The target is a SnoaL-like domain-containing protein. Its site combines helices bearing methionine, phenylalanine and leucine side chains with neighbouring loops that offer backbone groups for hydrogen bonding.

Target sequence: MNTRDVVNRYYELANRGEWNAWTDLFAEDQVMQEQLAGRVEGRETLRSMMAGFPDMYAEFHNVPQHVVVDGEQAAVVSRITARTHGGDTITAEVANYFRIVDGRIRYMANFHDTAPFAVLSGA

The binder is a nanobody, starting from this sequence: EVQLVESGGGLVQPGRSLTLSCAASGFSLFFFLVGWYRQAPGKQRELVAAILLQLTKYADSVKGRFTISRDNAKNSIYLQMNSLRPEDTALYYCAAKDYKTLETYWGQGTQVTVSS

Co-folded model of the target and the binder:
Amino acid sequence: MNTRDVVNRYYELANRGEWNAWTDLFAEDQVMQEQLAGRVEGRETLRSMMAGFPDMYAEFHNVPQHVVVDGEQAAVVSRITARTHGGDTITAEVANYFRIVDGRIRYMANFHDTAPFAVLSGA
Amino acid sequence: EVQLVESGGGLVQPGRSLTLSCAASGFSLFFFLVGWYRQAPGKQRELVAAILLQLTKYADSVKGRFTISRDNAKNSIYLQMNSLRPEDTALYYCAAKDYKTLETYWGQGTQVTVSS
């Protein structure tokens, strides 16, 4: 798969909630700088982490708005919409950077405002 | 079996520091909302600090003095308490809330006493 195909698949699988297949898009030695979770090293660490993700939200979508691809790099602006089990709605725009090596995500970072997610820490 | 075990409480002088620890067993804390609560004699239990992933929240009375953190490798959370005051005297509880079931797991509590 080329860079654009990997990026499209990333969002497709995330929006379907297919997190094992989503994790398979990453290189074994991947590094992710995730805005809320911090630095995640390794695909199997990422897989273990994502096992709990479906329980965090009642509904979750991450829809790409703008996509730029240049060689083995991509930048995406996407929009997250999510709903908590308590009924709160979360909306955030996310900037993502990807580096694709040999058809897999070797490095990814995302950046977004964390204020919309503060409802998750309301005890 | 799900357990939360607090430690690190004790008697300290005003202005000093203390670190509380909470170790979890029987589950991973990673996606849990985890926090510290305290209850002083004759008062209701109140939230002190909470953490979910990298998101934190503090009671106004402790902001700037207390810091909550987590260590996923040790499946533990911590409360660093600096510039302690007599009014911080309380029984401190660790708690974890499951987002899906909305159930809360509580530790047994650890006593913090701040006095001369």
């Amino acid at each position: 798969m080329n860079t654009r195909d990997v990026v499209n698949r990333y969002y497709e699988l995330a929006n379907r909630g297919e997190w094992n297949a989503w994790t398979d898009l990453f290189a074994e030695d991947q590094v992710m700088q995730e805005q809320l979770a911090g630095r995640v090293e390794g695909r199997e660490t990422l897989r273990s982490m994502m096992a709990g993700f479906p329980d965090m939200y009642a509904e979750f979508h991450n829809v790409p708005q703008h996509v730029v691809v240049d060689g083995e790099q991509a930048a995406v602006v996407s929009r997250i919409t999510a709903r908590t089990h308590g009924g709160d709605t979360i909306t955030a725009e996310v900037a993502n950077y990807f580096r694709i090596v040999d058809g897999r995500i070797r490095y990814m970072a995302n950046f977004h405002d964390t204020a919309p997610f503060a409802v998750l820490s309301g005890a | 079996e799900v357990q939360l075990v607090e430690s690190g409480g004790g008697l300290v002088q005003p202005g000093r520091s203390l670190t509380l620890s909470c170790a979890a067993s029987g589950f991973s804390l990673f996606f849990f909302l985890v926090g510290w609560y305290r209850q002083a004699p004759g008062k209701q239990r109140e939230l002190v600090a909470a953490i979910l992933l990298q998101l934190t929240k503090y009671a106004d009375s402790v902001k700037g003095r207390f810091t909550i953190s987590r260590d996923n490798a040790k499946n533990s959370i911590y409360l660093q308490m600096n510039s302690l005051r007599p009014e911080d005297t309380a029984l401190y509880y660790c708690a974890a809330k499951d987002y899906k079931t909305l159930e809360t797991y509580w530790g047994q509590g650890t006593q913090v006493t701040v006095s001369s």

All structures here are computer models, and every effect on binding is predicted from them rather than measured. Numbering runs sequentially along each chain, without an antibody scheme. Each variant is compared with the reference, the best design so far.

## Positions 31 and 55

Binder F31 in CDR1 rests against target M49, G52, F53 and M56, while L55 in CDR2 meets target L36, T114 and F117. What does F31→I + L55→H do?

The variant ranks worse, so the start remains the reference. No reliable pose emerges to show new contacts. Either substitution could spoil a nonpolar fit, and their effects cannot be separated.

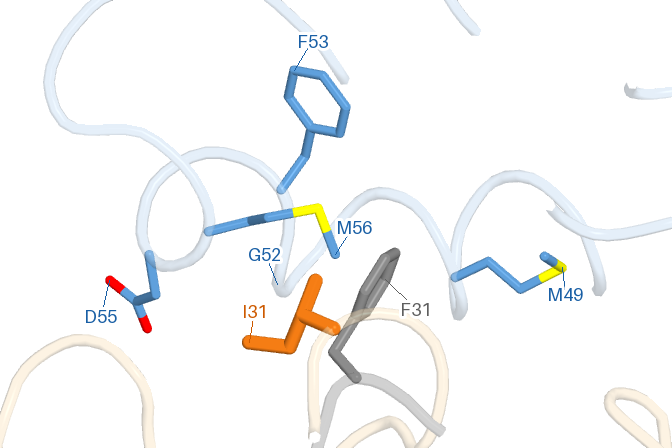
F31→I beside target M49, G52, F53 and M56, with the old side chain gray, the new one orange and target residues blue. These views use one predicted model apiece and draw its polar contacts as dashes; a bond that most other predictions lack is treated as absent in the text.

## Positions 54 and 57

Binder Q54 touches target L36 and A37, with a backbone-to-backbone hydrogen bond to L36. Binder K57 only grazes target S121 and G122. How does Q54→R + K57→N fare?

It is a better predicted binder and becomes the reference. R54 keeps the L36 bond and adds one to the backbone of target Q35. N57 bonds to the backbone of target S121 and G122 and lies against S121 and A123. Together these gains may outweigh two losses: binder L53's contact with target M56, and binder K100's salt bridge to target D55.

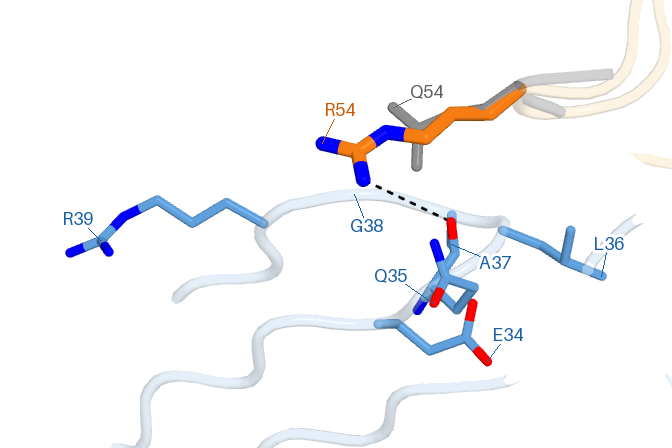
Q54→R beside the target stretch from E34 to R39.

## Position 31

Binder F31 still covers target M49, G52, F53 and M56. What happens when F31→G removes its side chain?

The design ranks worse. Glycine merely brushes target M56, which suggests that the ring supplies useful packing across this helical patch.

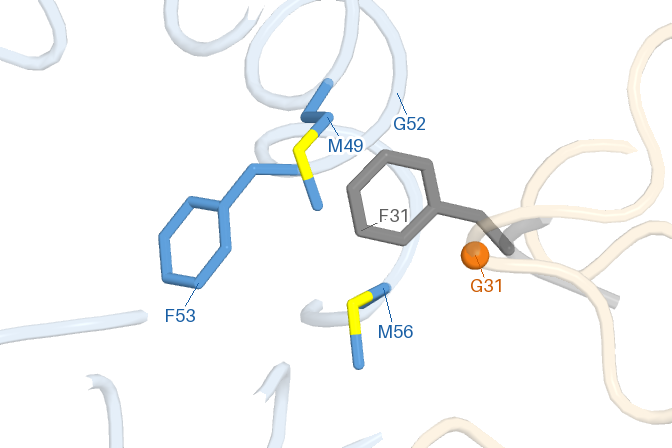
F31→G facing target M49, G52, F53 and M56.

## Position 99

In CDR3, binder Y99 contacts target M56 and L120 and hydrogen-bonds to the L120 backbone. Where does Y99→M land?

It ranks better and is carried forward. M99 only skims target D55, M56, H85 and L120, but binder K100 gains a backbone bond with D55 and a contact with H85. The flexible methionine may let its neighbour settle more favourably.

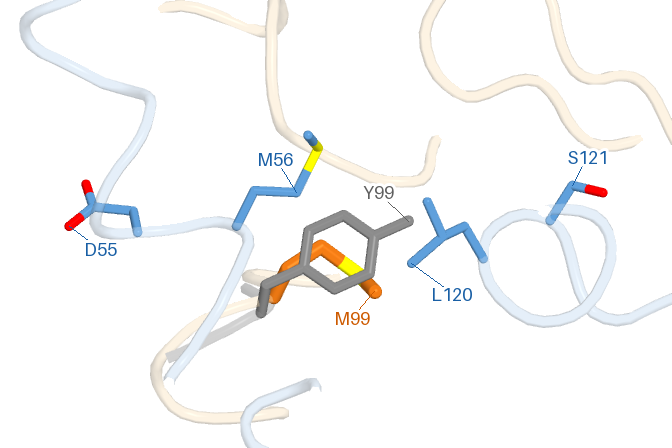
Y99→M near target D55, M56, L120 and S121.

## Positions 29 and 30

Binder L29 has no lasting contact with the target, and F30 leans on target M49. What follows from L29→I + F30→I?

The result is a better predicted binder, and both substitutions stay. I29 still makes no steady contact, I30 still meets M49, and binder K100 loses its backbone bond with target D55. These contacts do not explain the gain.

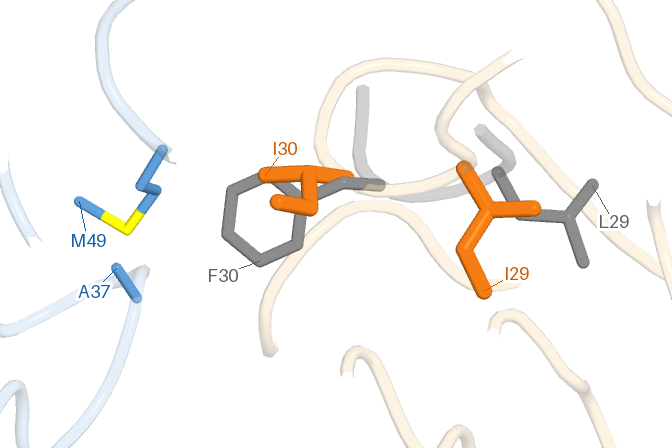
L29→I + F30→I with target A37 and M49.

## Position 99 again

Binder M99 sits at the fringe of target D55, M56, H85 and L120. How does a branched side chain, M99→L, compare?

The two rank about the same, and the reference keeps methionine. Leucine fits against target M56, apparently with little net benefit.

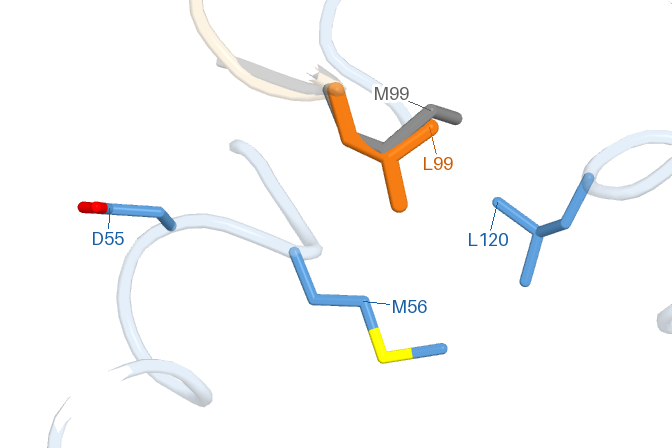
M99→L near target D55, M56 and L120.

## Positions 33 and 102

Binder L33 lies against target S121, and binder L102 against target H85. What should we expect of L33→Y + L102→N?

This variant ranks far worse. Y33 keeps the S121 contact and adds a hydrogen bond to its backbone, but N102 lets go of H85. The salt bridge from binder K100 to target D55, present again in the reference, also disappears. Looser CDR3 contacts may be responsible, though tyrosine's bulk could contribute.

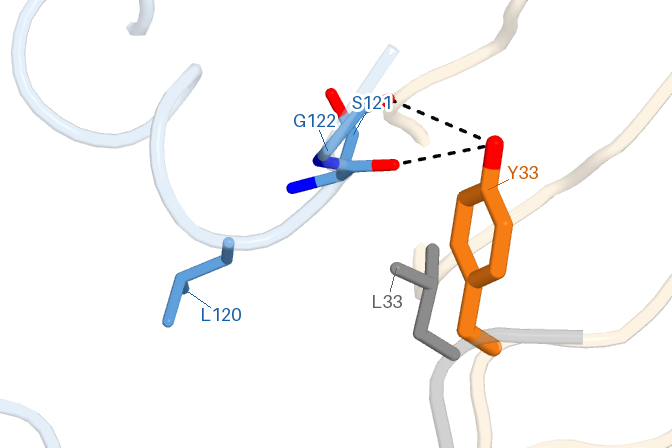
L33→Y beside target L120, S121 and G122.

## Position 31 with new neighbours

Binder F31 now follows two isoleucines and still spans target M49, G52, F53 and M56. What does F31→G do in this setting?

Again it gives a poorer predicted binder. G31 holds no steady contact, binder I30 leaves target M49, and binder K100 loses its salt bridge. K100 regains its backbone bond with target D55 and binder L102 reaches target G86, but these seem not to make up for the ring.

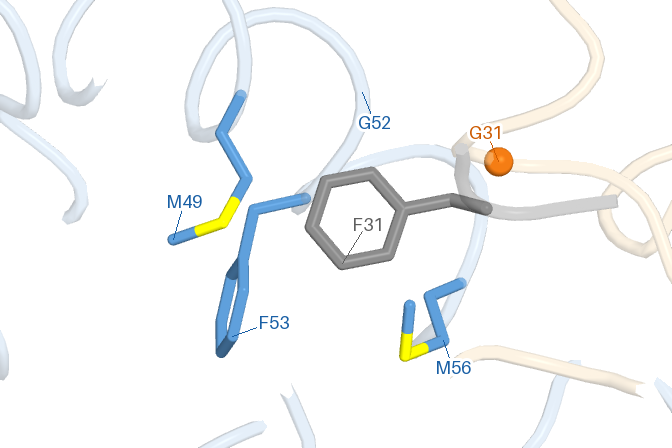
F31→G with target M49, G52, F53 and M56.

## Positions 31 and 50

Binder F31 occupies that same helical patch, while binder A50 scarcely reaches target S121. How do two glutamines, F31→Q + A50→Q, perform?

The pair ranks worse. Q31 hydrogen-bonds to the backbone of target M49 and touches G52 and M56, while Q50 meets target S121 and bonds to its backbone. However, the contact with target F53 is gone, and binder I30 leaves M49. The added bonds probably fail to repay the lost packing, although neither substitution is tested alone.

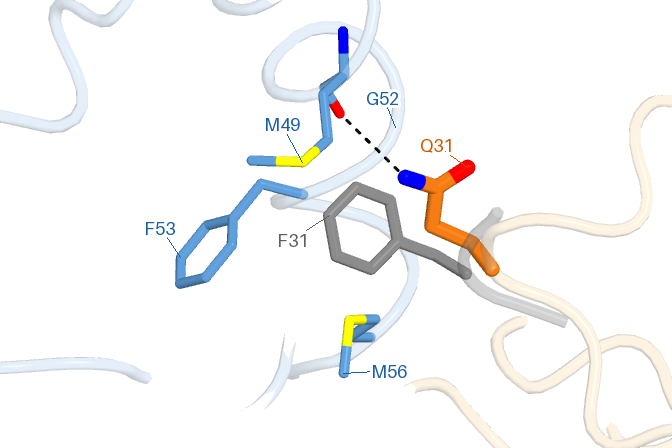
F31→Q facing target M49, G52, F53 and M56.

## Position 54

Binder R54 now rests on target L36 and G38 and pairs its backbone with that of L36. What is the effect of R54→G?

It makes a far poorer predicted binder. The backbone bond survives, but the packing vanishes, as does binder I30's contact with target M49. The side chain therefore seems to matter, and glycine may also make CDR2 too flexible.

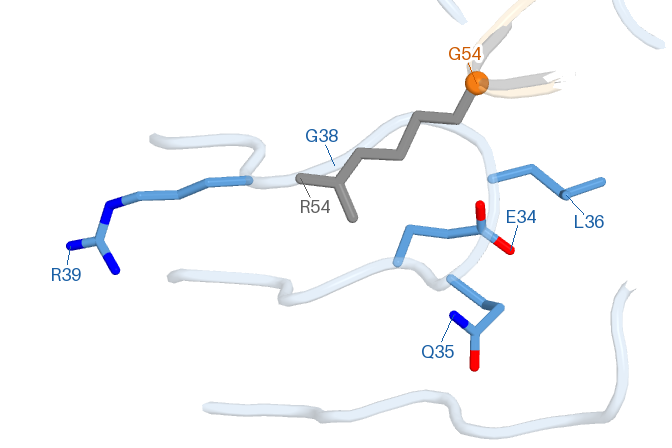
R54→G beside target E34, Q35, L36, G38 and R39.

## Positions 53 and 56

In the current reference, binder L53 touches target L36, A37 and M56, and binder T56 grazes target S121. Where does L53→V + T56→N rank?

It ranks far worse. V53 reaches only L36, while N56 remains as peripheral as threonine. Valine's shorter reach is the likelier cause, but the pair leaves that unproven.

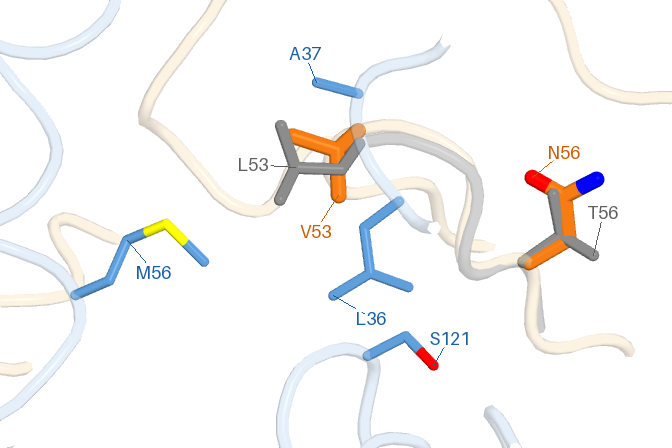
L53→V + T56→N with target L36, A37, M56 and S121.

## Position 53 alone

Binder L53 bridges target L36, A37 and M56. What happens with L53→E?

The variant is a poorer predicted binder. Glutamate retains L36 and A37 but misses M56 and brings negative charge close to target E34. Binder I30 and F31 lose target M49 and F53, respectively. Repulsion and lost packing plausibly outweigh the contacts that binder K100 and L102 gain with target D55 and G86.

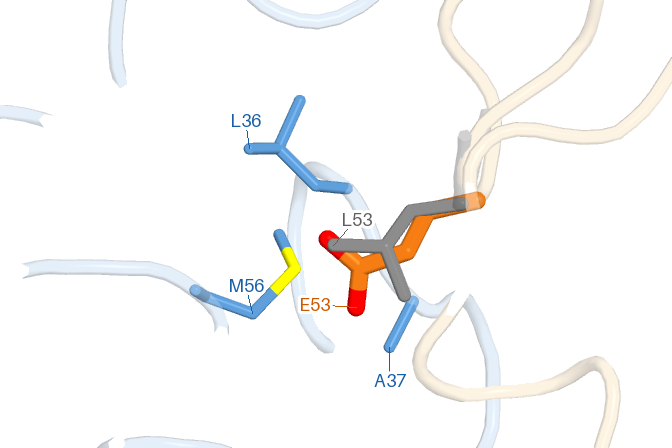
L53→E among target L36, A37 and M56.

## Position 32

Binder F32 in CDR1 makes no persistent contact with the target. What comes of F32→W?

The design ranks better and becomes the reference. W32 has no steady target contact either, and binder L53 loses target M56, so the contacts offer no explanation. The larger ring might support the loop's shape.

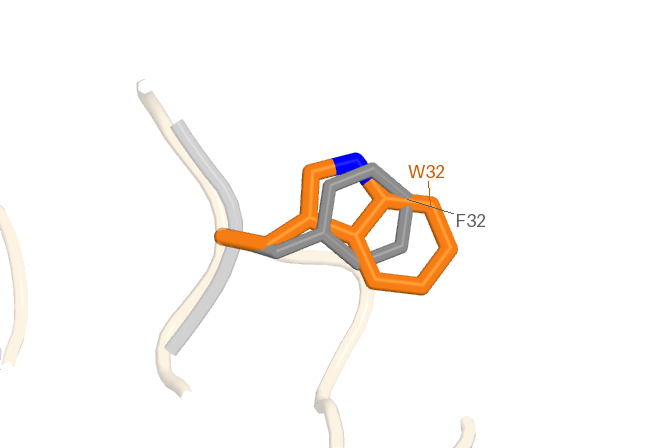
F32→W, with no target residue near enough to be drawn.

## Position 52

Binder L52 in CDR2 sits against target M56. How does the design respond to L52→D?

It ranks far worse, and the complex has no dependable modelled pose. A likely reason is the cost of stripping water from a carboxylate to place it against nonpolar methionine.

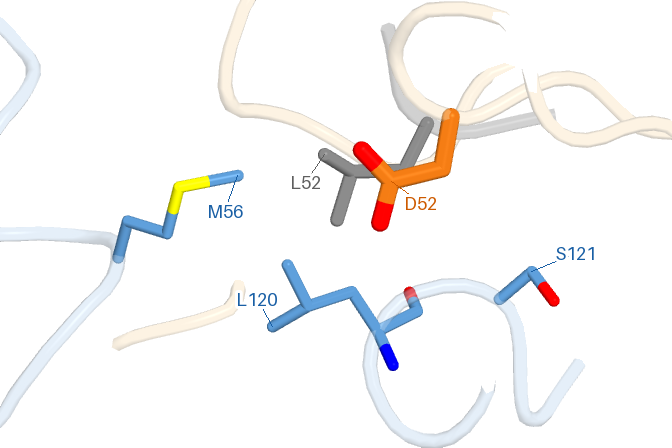
L52→D near target M56, L120 and S121.

## Position 100

Binder K100 lies along target D55 and H85 and forms a salt bridge with D55. What does K100→E bring?

A poorer predicted binder results. E100 touches both residues but sets its negative charge beside that of D55. With the packing preserved, the switch from attraction to repulsion is the probable cause.

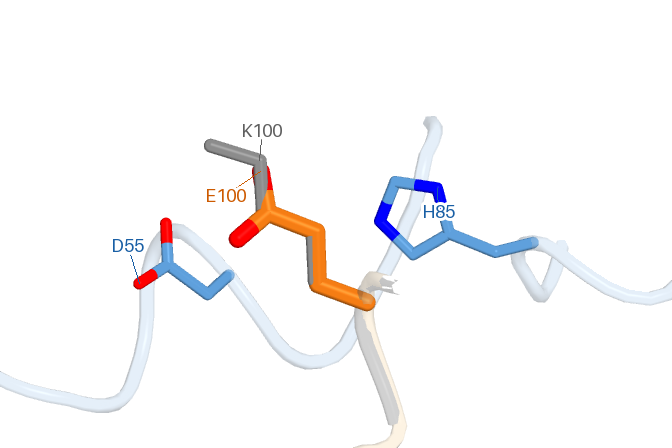
K100→E beside target D55 and H85.

## Proline at position 31

Binder F31 continues to contact target M49, G52, F53 and M56. How does a different kind of ring, F31→P, fare?

It ranks worse. Proline touches only G52, and binder I30 loses target M49, although binder L53 regains target M56. Proline's small ring probably covers too little of the patch, and it may also bend CDR1.

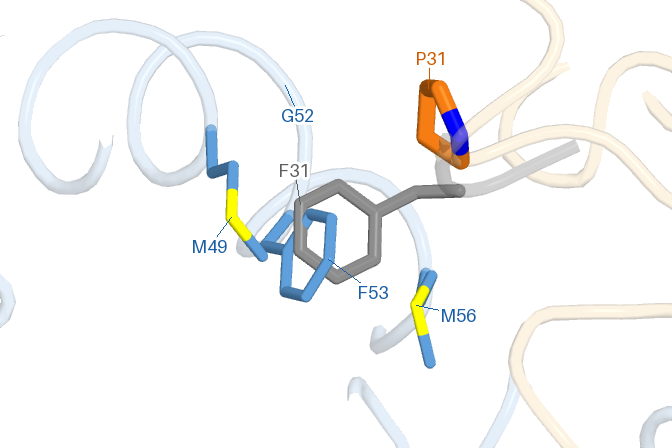
F31→P facing target M49, G52, F53 and M56.

## What the target asks of a binder

The best design overall carries L29→I + F30→I + F32→W + Q54→R + K57→N + Y99→M. It ranks far better than the start, and its interface is predicted with confidence.

Final sequence: EVQLVESGGGLVQPGRSLTLSCAASGFSIIFWLVGWYRQAPGKQRELVAAILLRLTNYADSVKGRFTISRDNAKNSIYLQMNSLRPEDTALYYCAAKDMKTLETYWGQGTQVTVSS

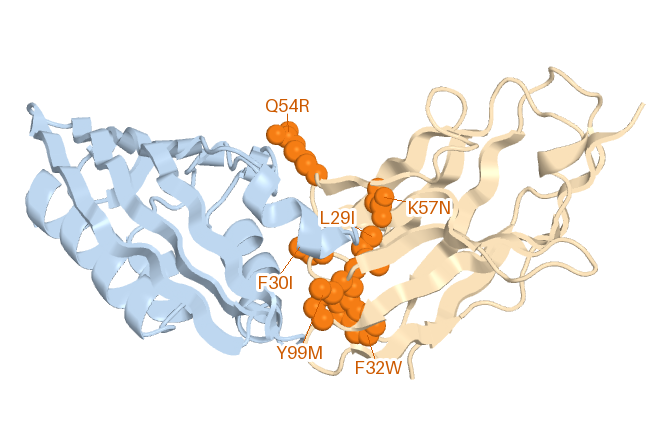
The final complex, with the target pale blue, the binder pale orange and side chains that differ from the start as orange spheres.

The predictions favor a nonpolar core. An aromatic side chain at binder position 31 covers target M49, G52, F53 and M56, with I30 alongside on M49. Leucine at binder position 52 meets target M56, and leucine at 53 meets target L36 and A37. Binder L33, L55 and L102 extend the packing, though they are varied only in pairs.

Around that core, the predictions favor arginine at binder position 54 along the target's L36 loop, together with asparagine at 57 bonding to the backbone of target S121 and G122. They also prefer a positive charge at 100, opposite target D55. Methionine or leucine serves at binder position 99, and tryptophan is preferred at 32 despite making no steady contact.

The changes to avoid, by these predictions, are shrinking the side chains at 31 or 54, placing acidic residues at 52, 53 or 100, and giving up core packing in exchange for extra hydrogen bonds.